Researcher: The target is a DUF6966 domain-containing protein from Alteromonadales, possibly a single domain of it: MFDDMLSEMIELLKKSGNEHWTNWFQIAYDFNQSGKASESYRKVLGAYGGMGSFNDVFWNLPETEFARLEYLKGEIWNYAKANV

The starting nanobody, numbered sequentially along its chain, is: QVQLVESGGGLVQAGGSLRLSCAASGNTSNVFLVGWYRQTPGSQRELVATIRVKGGFGAGNTNYVDSVKGRFTISGDNAKNTVYLQMSSLKPEDTAVYYCNLFDLNPRDYTISSYWGQGTQVTVSS

Computed backbone of the complex, before any changes:
């Protein structure tokens, strides 16, 4: 489910030490948990545009966790885009 | 299972260029990420570049470690199941064994598997 993917990605973002994106996706998670699904999807999608976006970050993580974060990054976008 | 064959390594003068190839065979239908890593003796492998190869979000999106930005380009050819690393303006510090690495995800149990080539030596002489 979307909230499980968000929660897992947030934990990986915390481990990577990236406070900016951790806080960004925490807000999206909180919207989802408050029944504000559209706000959650829009907040998520806002991360993936523009120069210096979430999509441009090189994660400081071990190989398997790096791959897991990259997978979740794609799936979270796909879900938000399909439901927004 | 996926098998990877790297090629294109060799000896080159500083300032020169090489193109590494990584050909994948087997079941590549769940592959989502391909990367190049490099390793020098006494160090851990470092990630050099990645490319997303699955359709949907970010297909073809690339990322690079800072030390190679503007000099190396990762690209893919889906018809050949092959990923390339074009290396230009090579420096002696680029000397390493270069490994192709590929990740797939099992959609049933959510596990990620990684596959590695045997590596190809790149040596840049000063």
């Amino acid at each position: 489910m979307f909230d499980d993917m968000l929660s897992e990605m947030i934990e990986l973002l915390k481990k990577s030490g990236n406070e900016h994106w951790t806080n960004w996706f925490q807000i999206a998670y909180d919207f989802n948990q408050s029944g504000k699904a559209s706000e959650s999807y829009r907040k998520v999608l806002g991360a993936y545009g523009g120069m210096g976006s979430f999509n441009d970050v090189f994660w400081n993580l071990p190989e398997t966790e790096f791959a897991r974060l990259e997978y979740l990054k794609g799936e979270i976008w796909n879900y938000a885009k399909a439901n927004v | 299972q996926v098998q990877l064959v790297e090629s294109g390594g060799g000896l080159v003068q500083a300032g020169g260029s090489l193109r590494l190839s990584c050909a994948a065979s087997g079941n590549t239908s769940n592959v989502f990420l391909v990367g190049w890593y490099r390793q020098t003796p006494g160090s851990q492998r470092e990630l050099v570049a990645t490319i997303r190869v699955k359709g949907g979000f970010g297909a073809g999106n690339t990322n690079y470690v800072d030390s190679v930005k503007g000099r190396f380009t990762i690209s893919g050819d889906n018809a050949k199941n092959t990923v390339y690393l074009q290396m230009s303006s090579l420096k002696p510090e680029d000397t390493a064994v270069y490994y192709c690495n590929l990740f797939d995800l099992n959609p049933r149990d959510y596990t990620i598997s990684s596959y590695w080539g045997q590596g190809t030596q790149v040596t840049v002489s000063s």

All structures and binding effects here are computed, not measured.

The first round is p.Phe103Trp in the binder's CDR3, where the phenylalanine rests on the target's Ala67. Is the variant predicted to bind more strongly or more weakly?

Modeller: More strongly, so it becomes the best design so far. Tryptophan keeps Ala67 and reaches the target's Glu63 and Thr64, probably because its larger ring covers more of that helix. Elsewhere, binder Arg52 gains a hydrogen bond to target Asn55, while binder Phe57 loses touch with it.

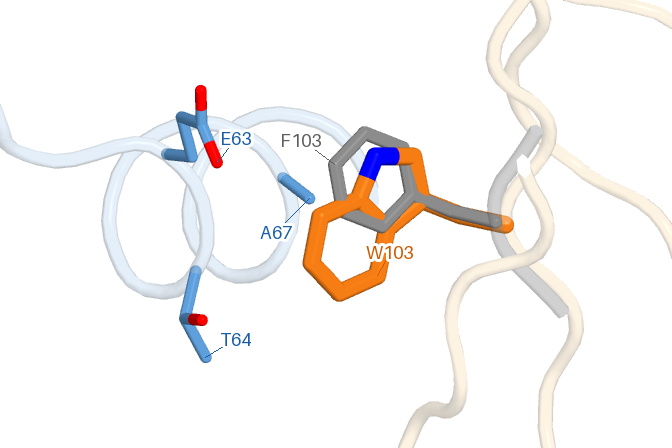
The change p.Phe103Trp beside target Glu63, Thr64 and Ala67, with the old side chain gray, the new one orange and target residues blue. The close-ups each come from a single predicted structure, whose polar contacts are dashed; the text goes by what most predictions agree on, which may be fewer bonds.

Researcher: In CDR2, Gly56 has no stable contact with the target. Is p.Gly56Gln likely to hurt the interaction?

Modeller: No, predicted binding stays about the same, and glycine stays. Glutamine lies against the target's Trp77, but that apparently adds little.

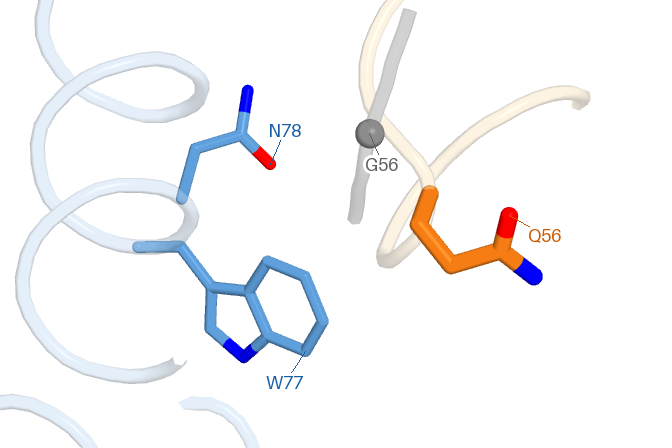
The change p.Gly56Gln with target Trp77 and Asn78.

Researcher: Leu33 in CDR1 touches the target's Ala67 and Glu70, and Ile112 in CDR3 touches its Ala67 and Arg68. Does p.Leu33Asn with p.Ile112Asn raise predicted affinity?

Modeller: No, it falls sharply, and the pair is dropped. No reliable binding arrangement emerges. Polar amides probably make a poor cover for Ala67's methyl group, though neither change can be blamed individually.

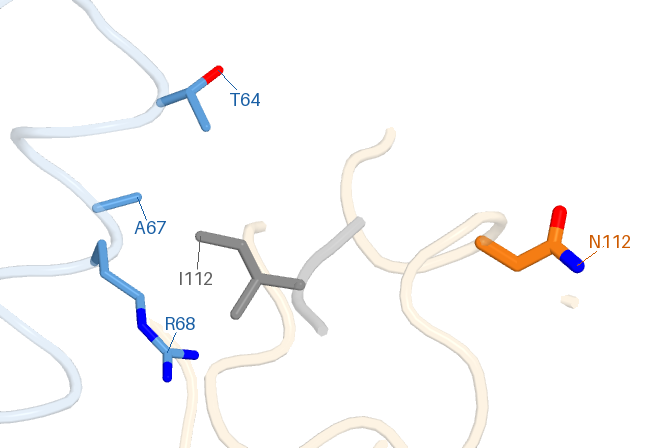
The change p.Ile112Asn, overlaid on the earlier pose, with target Thr64, Ala67 and Arg68.

Researcher: In CDR2, Thr50 touches the target's Phe66. Arg52 hydrogen-bonds to its Asn55 and forms a salt bridge with its Glu70, near the like-charged Lys73. Would p.Thr50Tyr with p.Arg52Lys improve our hit?

Modeller: It is predicted to be a lateral move, so it isn't kept. Tyrosine spreads across target Phe58, Phe66 and Glu70, and lysine preserves both the hydrogen bond and the salt bridge. Either positive side chain seems workable at 52, at least in this pairing.

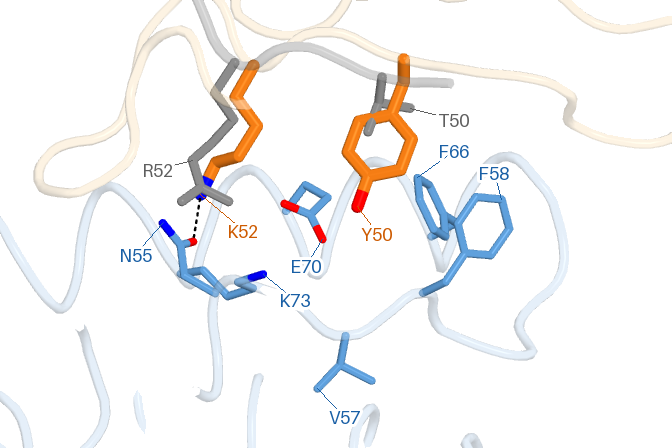
The changes p.Thr50Tyr and p.Arg52Lys with target Asn55, Val57, Phe58, Phe66, Glu70 and Lys73.

Researcher: Phe57 in CDR2 now has no consistent target contact. Gain, loss or no change from p.Phe57Met?

Modeller: A predicted gain, carried forward alongside Trp103. Methionine has no consistent contact here either, so the contacts don't explain it.

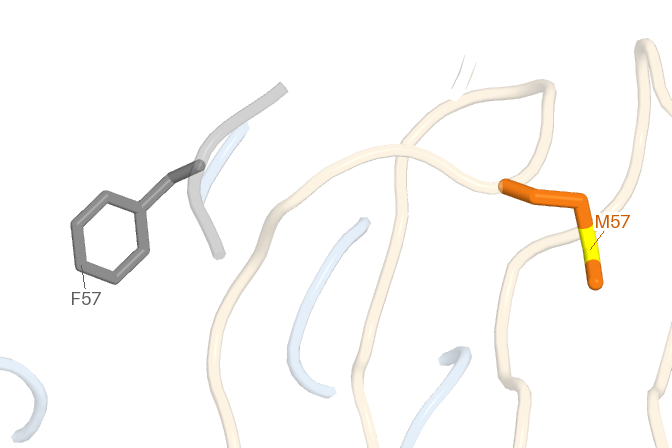
The change p.Phe57Met, with the old binder overlaid on the new pose and no target residue near enough to draw.

Researcher: Leu33 sits on the target's Ala67 and Glu70, and Leu105 in CDR3 on its Tyr71. Should p.Leu33Tyr with p.Leu105Glu bind more strongly or more weakly than the best design so far?

Modeller: Much more weakly, by prediction, with no dependable pose, so both leucines stay. Tyrosine may crowd the helix, and glutamate may be repelled by the target's Glu75. The round can't separate those possibilities.

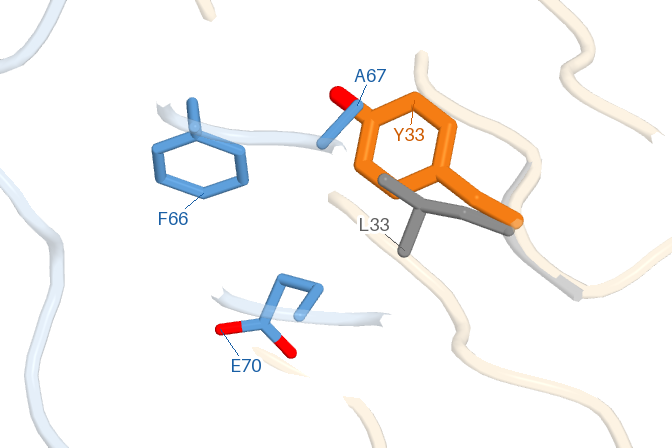
The change p.Leu33Tyr, overlaid on the earlier pose, with target Phe66, Ala67 and Glu70.

Researcher: Phe32 in CDR1 lies against the target's Ala67 and Tyr71. Is p.Phe32Ser likely to hurt?

Modeller: Yes, badly, and it is discarded. The prediction no longer settles on a complex. A small polar serine presumably leaves bare the surface that the ring covers.

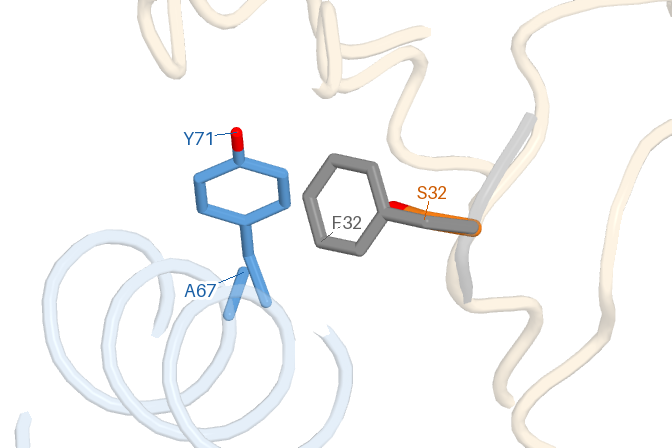
The change p.Phe32Ser, overlaid on the earlier pose, with target Ala67 and Tyr71.

Researcher: At that same contact with Ala67 and Tyr71, is p.Phe32Leu a gain-of-affinity change?

Modeller: No, predicted affinity drops steeply, again without a trustworthy pose, so Phe32 remains. Being hydrophobic seems insufficient here, and the ring's flat shape and reach probably matter.

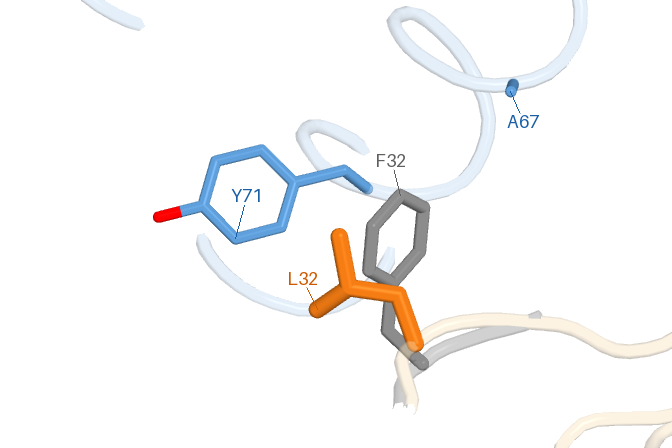
The change p.Phe32Leu, overlaid on the earlier pose, with target Ala67 and Tyr71.

Researcher: Arg52 bonds to the target's Asn55 and Glu70 and lies against Glu70 and Lys73. Tyr110 in CDR3 makes a backbone hydrogen bond to the target's Arg68. Would p.Arg52His with p.Tyr110Phe be an improvement?

Modeller: No, a predicted setback, and it isn't kept. Phe110 retains the backbone bond. Histidine touches and hydrogen-bonds to Glu70 but loses the salt bridge and the Asn55 bond, plausibly because it is shorter and mostly uncharged. Binder Asn63 also loses contact with target Val57 and Phe58.

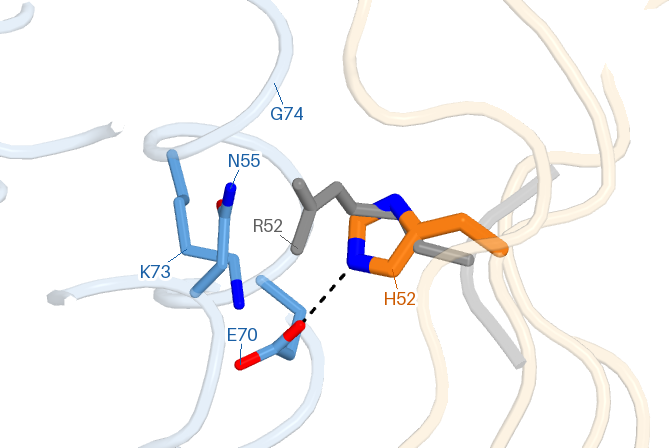
The change p.Arg52His with target Asn55, Glu70, Lys73 and Gly74.

Researcher: Phe32 and Leu33 together cover the target's Ala67, Glu70 and Tyr71. Gain, loss or no change from p.Phe32Tyr with p.Leu33Gln?

Modeller: A large predicted loss, so neither is adopted. No convincing complex forms. Both add polar groups to a close-packed patch, which may be costly, but their shares are unknown.

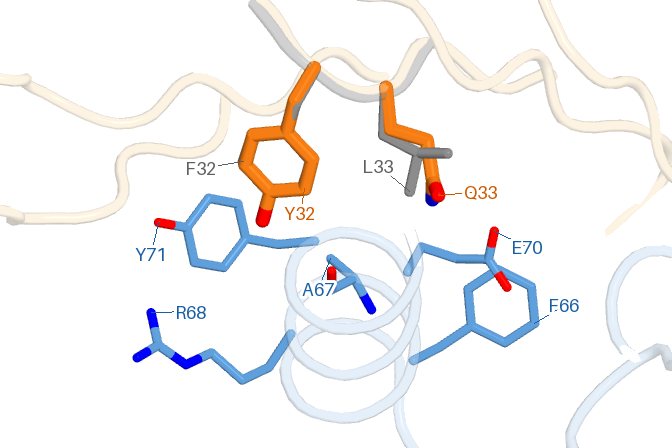
The changes p.Phe32Tyr and p.Leu33Gln, overlaid on the earlier pose, with target Phe66, Ala67, Arg68, Glu70 and Tyr71.

Researcher: Now p.Arg52His comes with p.Tyr110Trp, replacing the residues that bond to the target's Asn55, Glu70 and Arg68. A stronger binder or a weaker one?

Modeller: A weaker one in the prediction, and it is set aside. Tryptophan keeps the backbone bond and adds contact with target Tyr71, while histidine again offers Glu70 a hydrogen bond without a salt bridge. Histidine is common to both weakened pairs, making it the likelier cause.

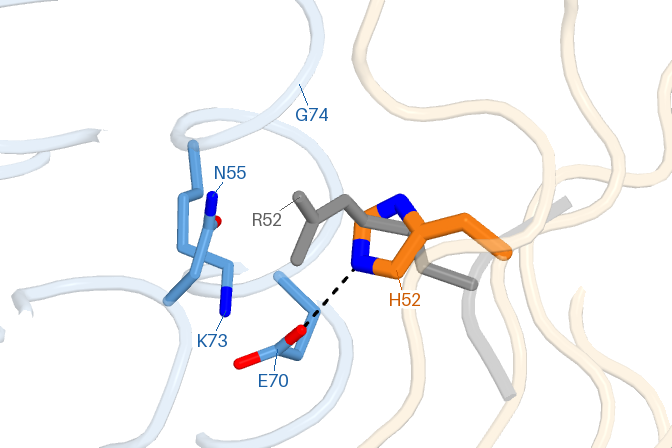
The change p.Arg52His with target Asn55, Glu70, Lys73 and Gly74.

Researcher: Is p.Arg52Leu alone likely to hurt, at the position facing the target's Asn55, Glu70 and Lys73?

Modeller: Yes, predicted binding suffers severely and the pose becomes uncertain, so arginine stays. Leucine can offer Glu70 neither charge nor a hydrogen bond. That suggests an order: arginine or lysine, then histidine, then leucine.

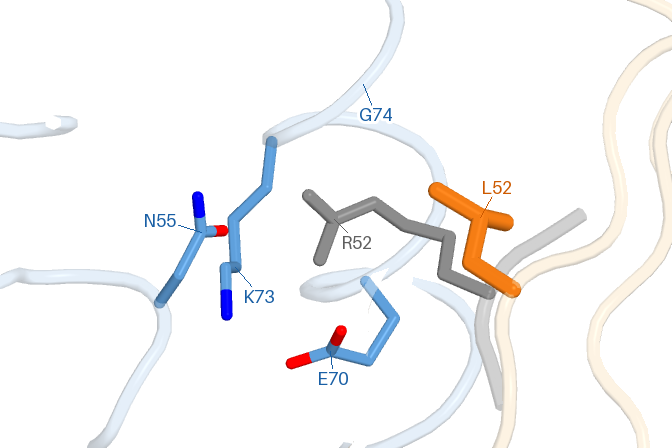
The change p.Arg52Leu, overlaid on the earlier pose, with target Asn55, Glu70, Lys73 and Gly74.

Researcher: Gly58 in CDR2 has no lasting target contact, and Leu105 rests on the target's Tyr71. Does p.Gly58Pro with p.Leu105Lys increase affinity?

Modeller: Yes, predicted affinity improves, and both join the best design so far. Lysine still lies along Tyr71 and adds a salt bridge to target Glu75. Proline makes no lasting contact but may stiffen the loop, so either could contribute. Binder Gly55 gains a backbone hydrogen bond to target Asn78, Phe32 shifts from Ala67 to Glu70, and Arg52 trades its Asn55 bond for one to Glu70's backbone.

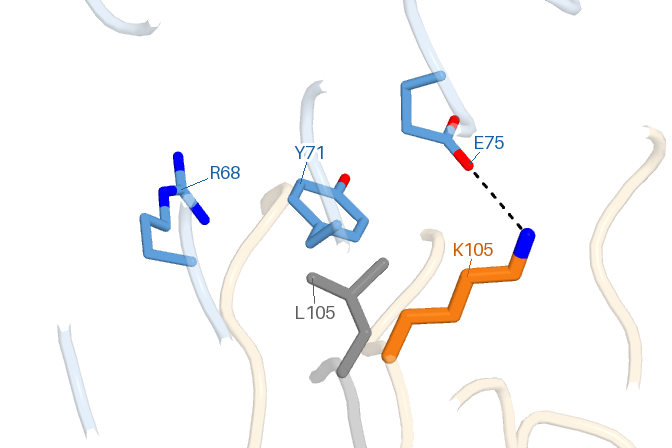
The change p.Leu105Lys with target Arg68, Tyr71 and Glu75.

Researcher: In this design, Met57 nestles against the target's Tyr48, Lys73, Gly74 and Trp77. Would p.Met57Gln improve our hit?

Modeller: No, it is a major predicted setback, and methionine stays. Glutamine holds none of those contacts. The Asn78 bond goes too, as do the salt bridges from binder Arg45 to target Glu63 and from Lys105 to Glu75. The lengths are similar, so this partly aromatic patch probably prefers methionine's flexible, nonpolar chain.

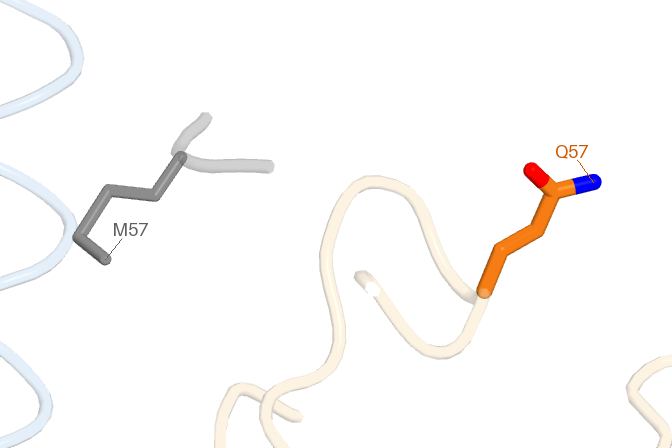
The change p.Met57Gln, with the old binder overlaid on the new pose and no target residue near enough to draw.

Researcher: Leu33 touches the target's Ala67 and Glu70, while Tyr110 now touches its Met1 besides bonding to Arg68. Gain, loss or no change from p.Leu33Asn with p.Tyr110Met?

Modeller: A heavy predicted loss, with no credible pose, and both are dropped. Asn33 has now appeared in two such pairs, which casts suspicion on it without clearing Met110.

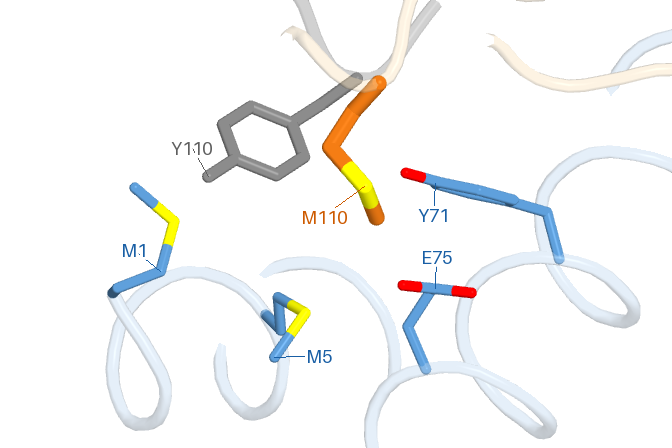
The change p.Tyr110Met, overlaid on the earlier pose, with target Met1, Met5, Tyr71 and Glu75.

Researcher: Phe32 lies on the target's Glu70 and Tyr71, and Tyr110 meets its Met1 and Arg68. Is p.Phe32Tyr with p.Tyr110Leu stronger or weaker?

Modeller: Predicted weaker, so it isn't retained. Tyr32 keeps Tyr71 and hydrogen-bonds to the backbone of target Ala67. Leu110 only grazes Arg68, losing the backbone bond and the Met1 contact. An aromatic ring may help position that loop, but either change could cause the loss.

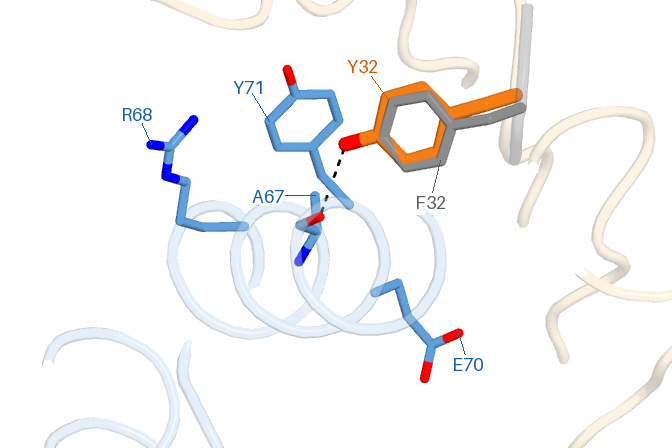
The change p.Phe32Tyr with target Ala67, Arg68, Glu70 and Tyr71.

Researcher: Are p.Phe32Asp and p.Leu33Val together likely to hurt, where the present residues cover the target's Ala67, Glu70 and Tyr71?

Modeller: Yes, greatly. The prediction finds no clear way to bind, and the pair is rejected. Aspartate would replace the ring with a negative charge near Glu70, and valine may be too short to stand in for leucine.

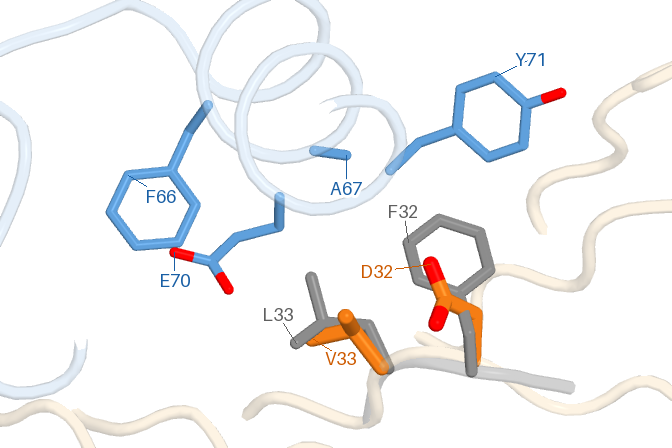
The changes p.Phe32Asp and p.Leu33Val, overlaid on the earlier pose, with target Phe66, Ala67, Glu70 and Tyr71.

Researcher: Is p.Phe32Tyr by itself, against the target's Glu70 and Tyr71, a gain-of-affinity change?

Modeller: No, it greatly reduces predicted affinity and leaves the pose unresolved, so phenylalanine stays. Even an added hydroxyl seems hard to accommodate. The contacts don't explain why the loss is milder alongside Leu110.

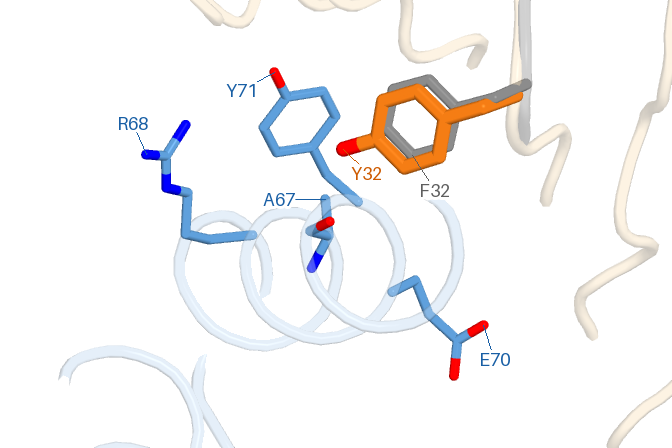
The change p.Phe32Tyr, overlaid on the earlier pose, with target Ala67, Arg68, Glu70 and Tyr71.

Researcher: In CDR2, Gly56 just brushes the target's Trp77 and Asn78, and Ala59 has no regular contact. Would p.Gly56Arg with p.Ala59Gln improve our hit?

Modeller: Yes, a predicted improvement, and both are kept. Arg56 lies against Trp77, as Pro58 now does, and Gln59 makes a backbone hydrogen bond to target Asn55. The Asn78 bond is lost, along with Phe32's contact with Glu70 and Met57's with Lys73. Arginine often stacks well on tryptophan, but Gln56 also reached Trp77 without benefit, and neither new residue can take sole credit.

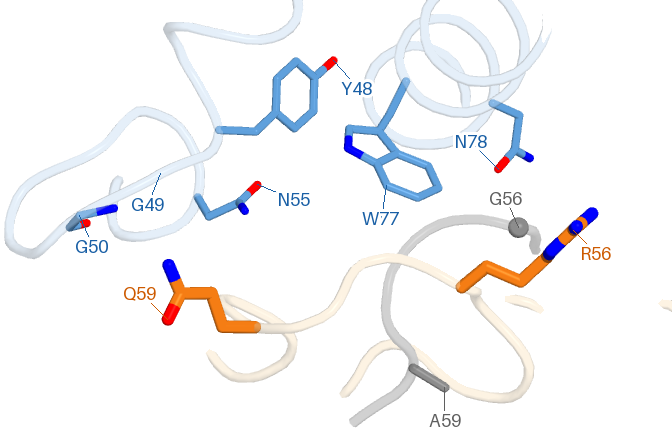
The changes p.Gly56Arg and p.Ala59Gln, with the old binder overlaid on the new pose, beside target Tyr48, Gly49, Gly50, Asn55, Trp77 and Asn78.

Researcher: Which design is best overall?

Modeller: That one, combining p.Gly56Arg, p.Phe57Met, p.Gly58Pro, p.Ala59Gln, p.Phe103Trp and p.Leu105Lys. It is predicted to bind far better than the start, with a confidently modelled interface.

Its sequence is: QVQLVESGGGLVQAGGSLRLSCAASGNTSNVFLVGWYRQTPGSQRELVATIRVKGRMPQGNTNYVDSVKGRFTISGDNAKNTVYLQMSSLKPEDTAVYYCNLWDKNPRDYTISSYWGQGTQVTVSS

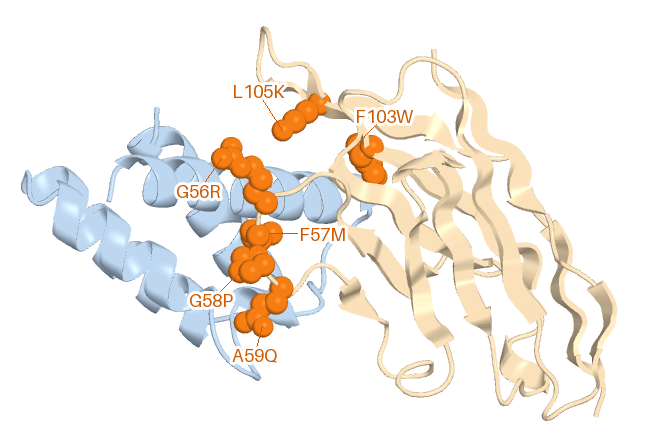
The whole final complex, with the target pale blue, the binder pale orange and side chains that differ from the start as orange spheres.

Researcher: What does this target want from a binder?

Modeller: The predictions favor close, nonpolar cover of the target helix bearing Ala67 and Tyr71. That means phenylalanine at binder position 32 and tryptophan at 103, probably with Leu33 and Ile112, though those two never change alone. They also favor long, positive side chains at 52 and 105, facing target Glu70 and Glu75, and possibly an aromatic ring at 110.

Around the target's Tyr48 and Trp77 they favor methionine at 57, with Arg56, Pro58 and Gln59 each supported only as part of a pair. The binder's framework holds the other end, with Tyr37, Arg45 and Trp116 on target Glu63, and Leu47 and Val65 on target Phe58, all untested. The predictions argue against replacing Phe32 even conservatively, removing the charge at 52, or putting polar amides at 57 and probably 33.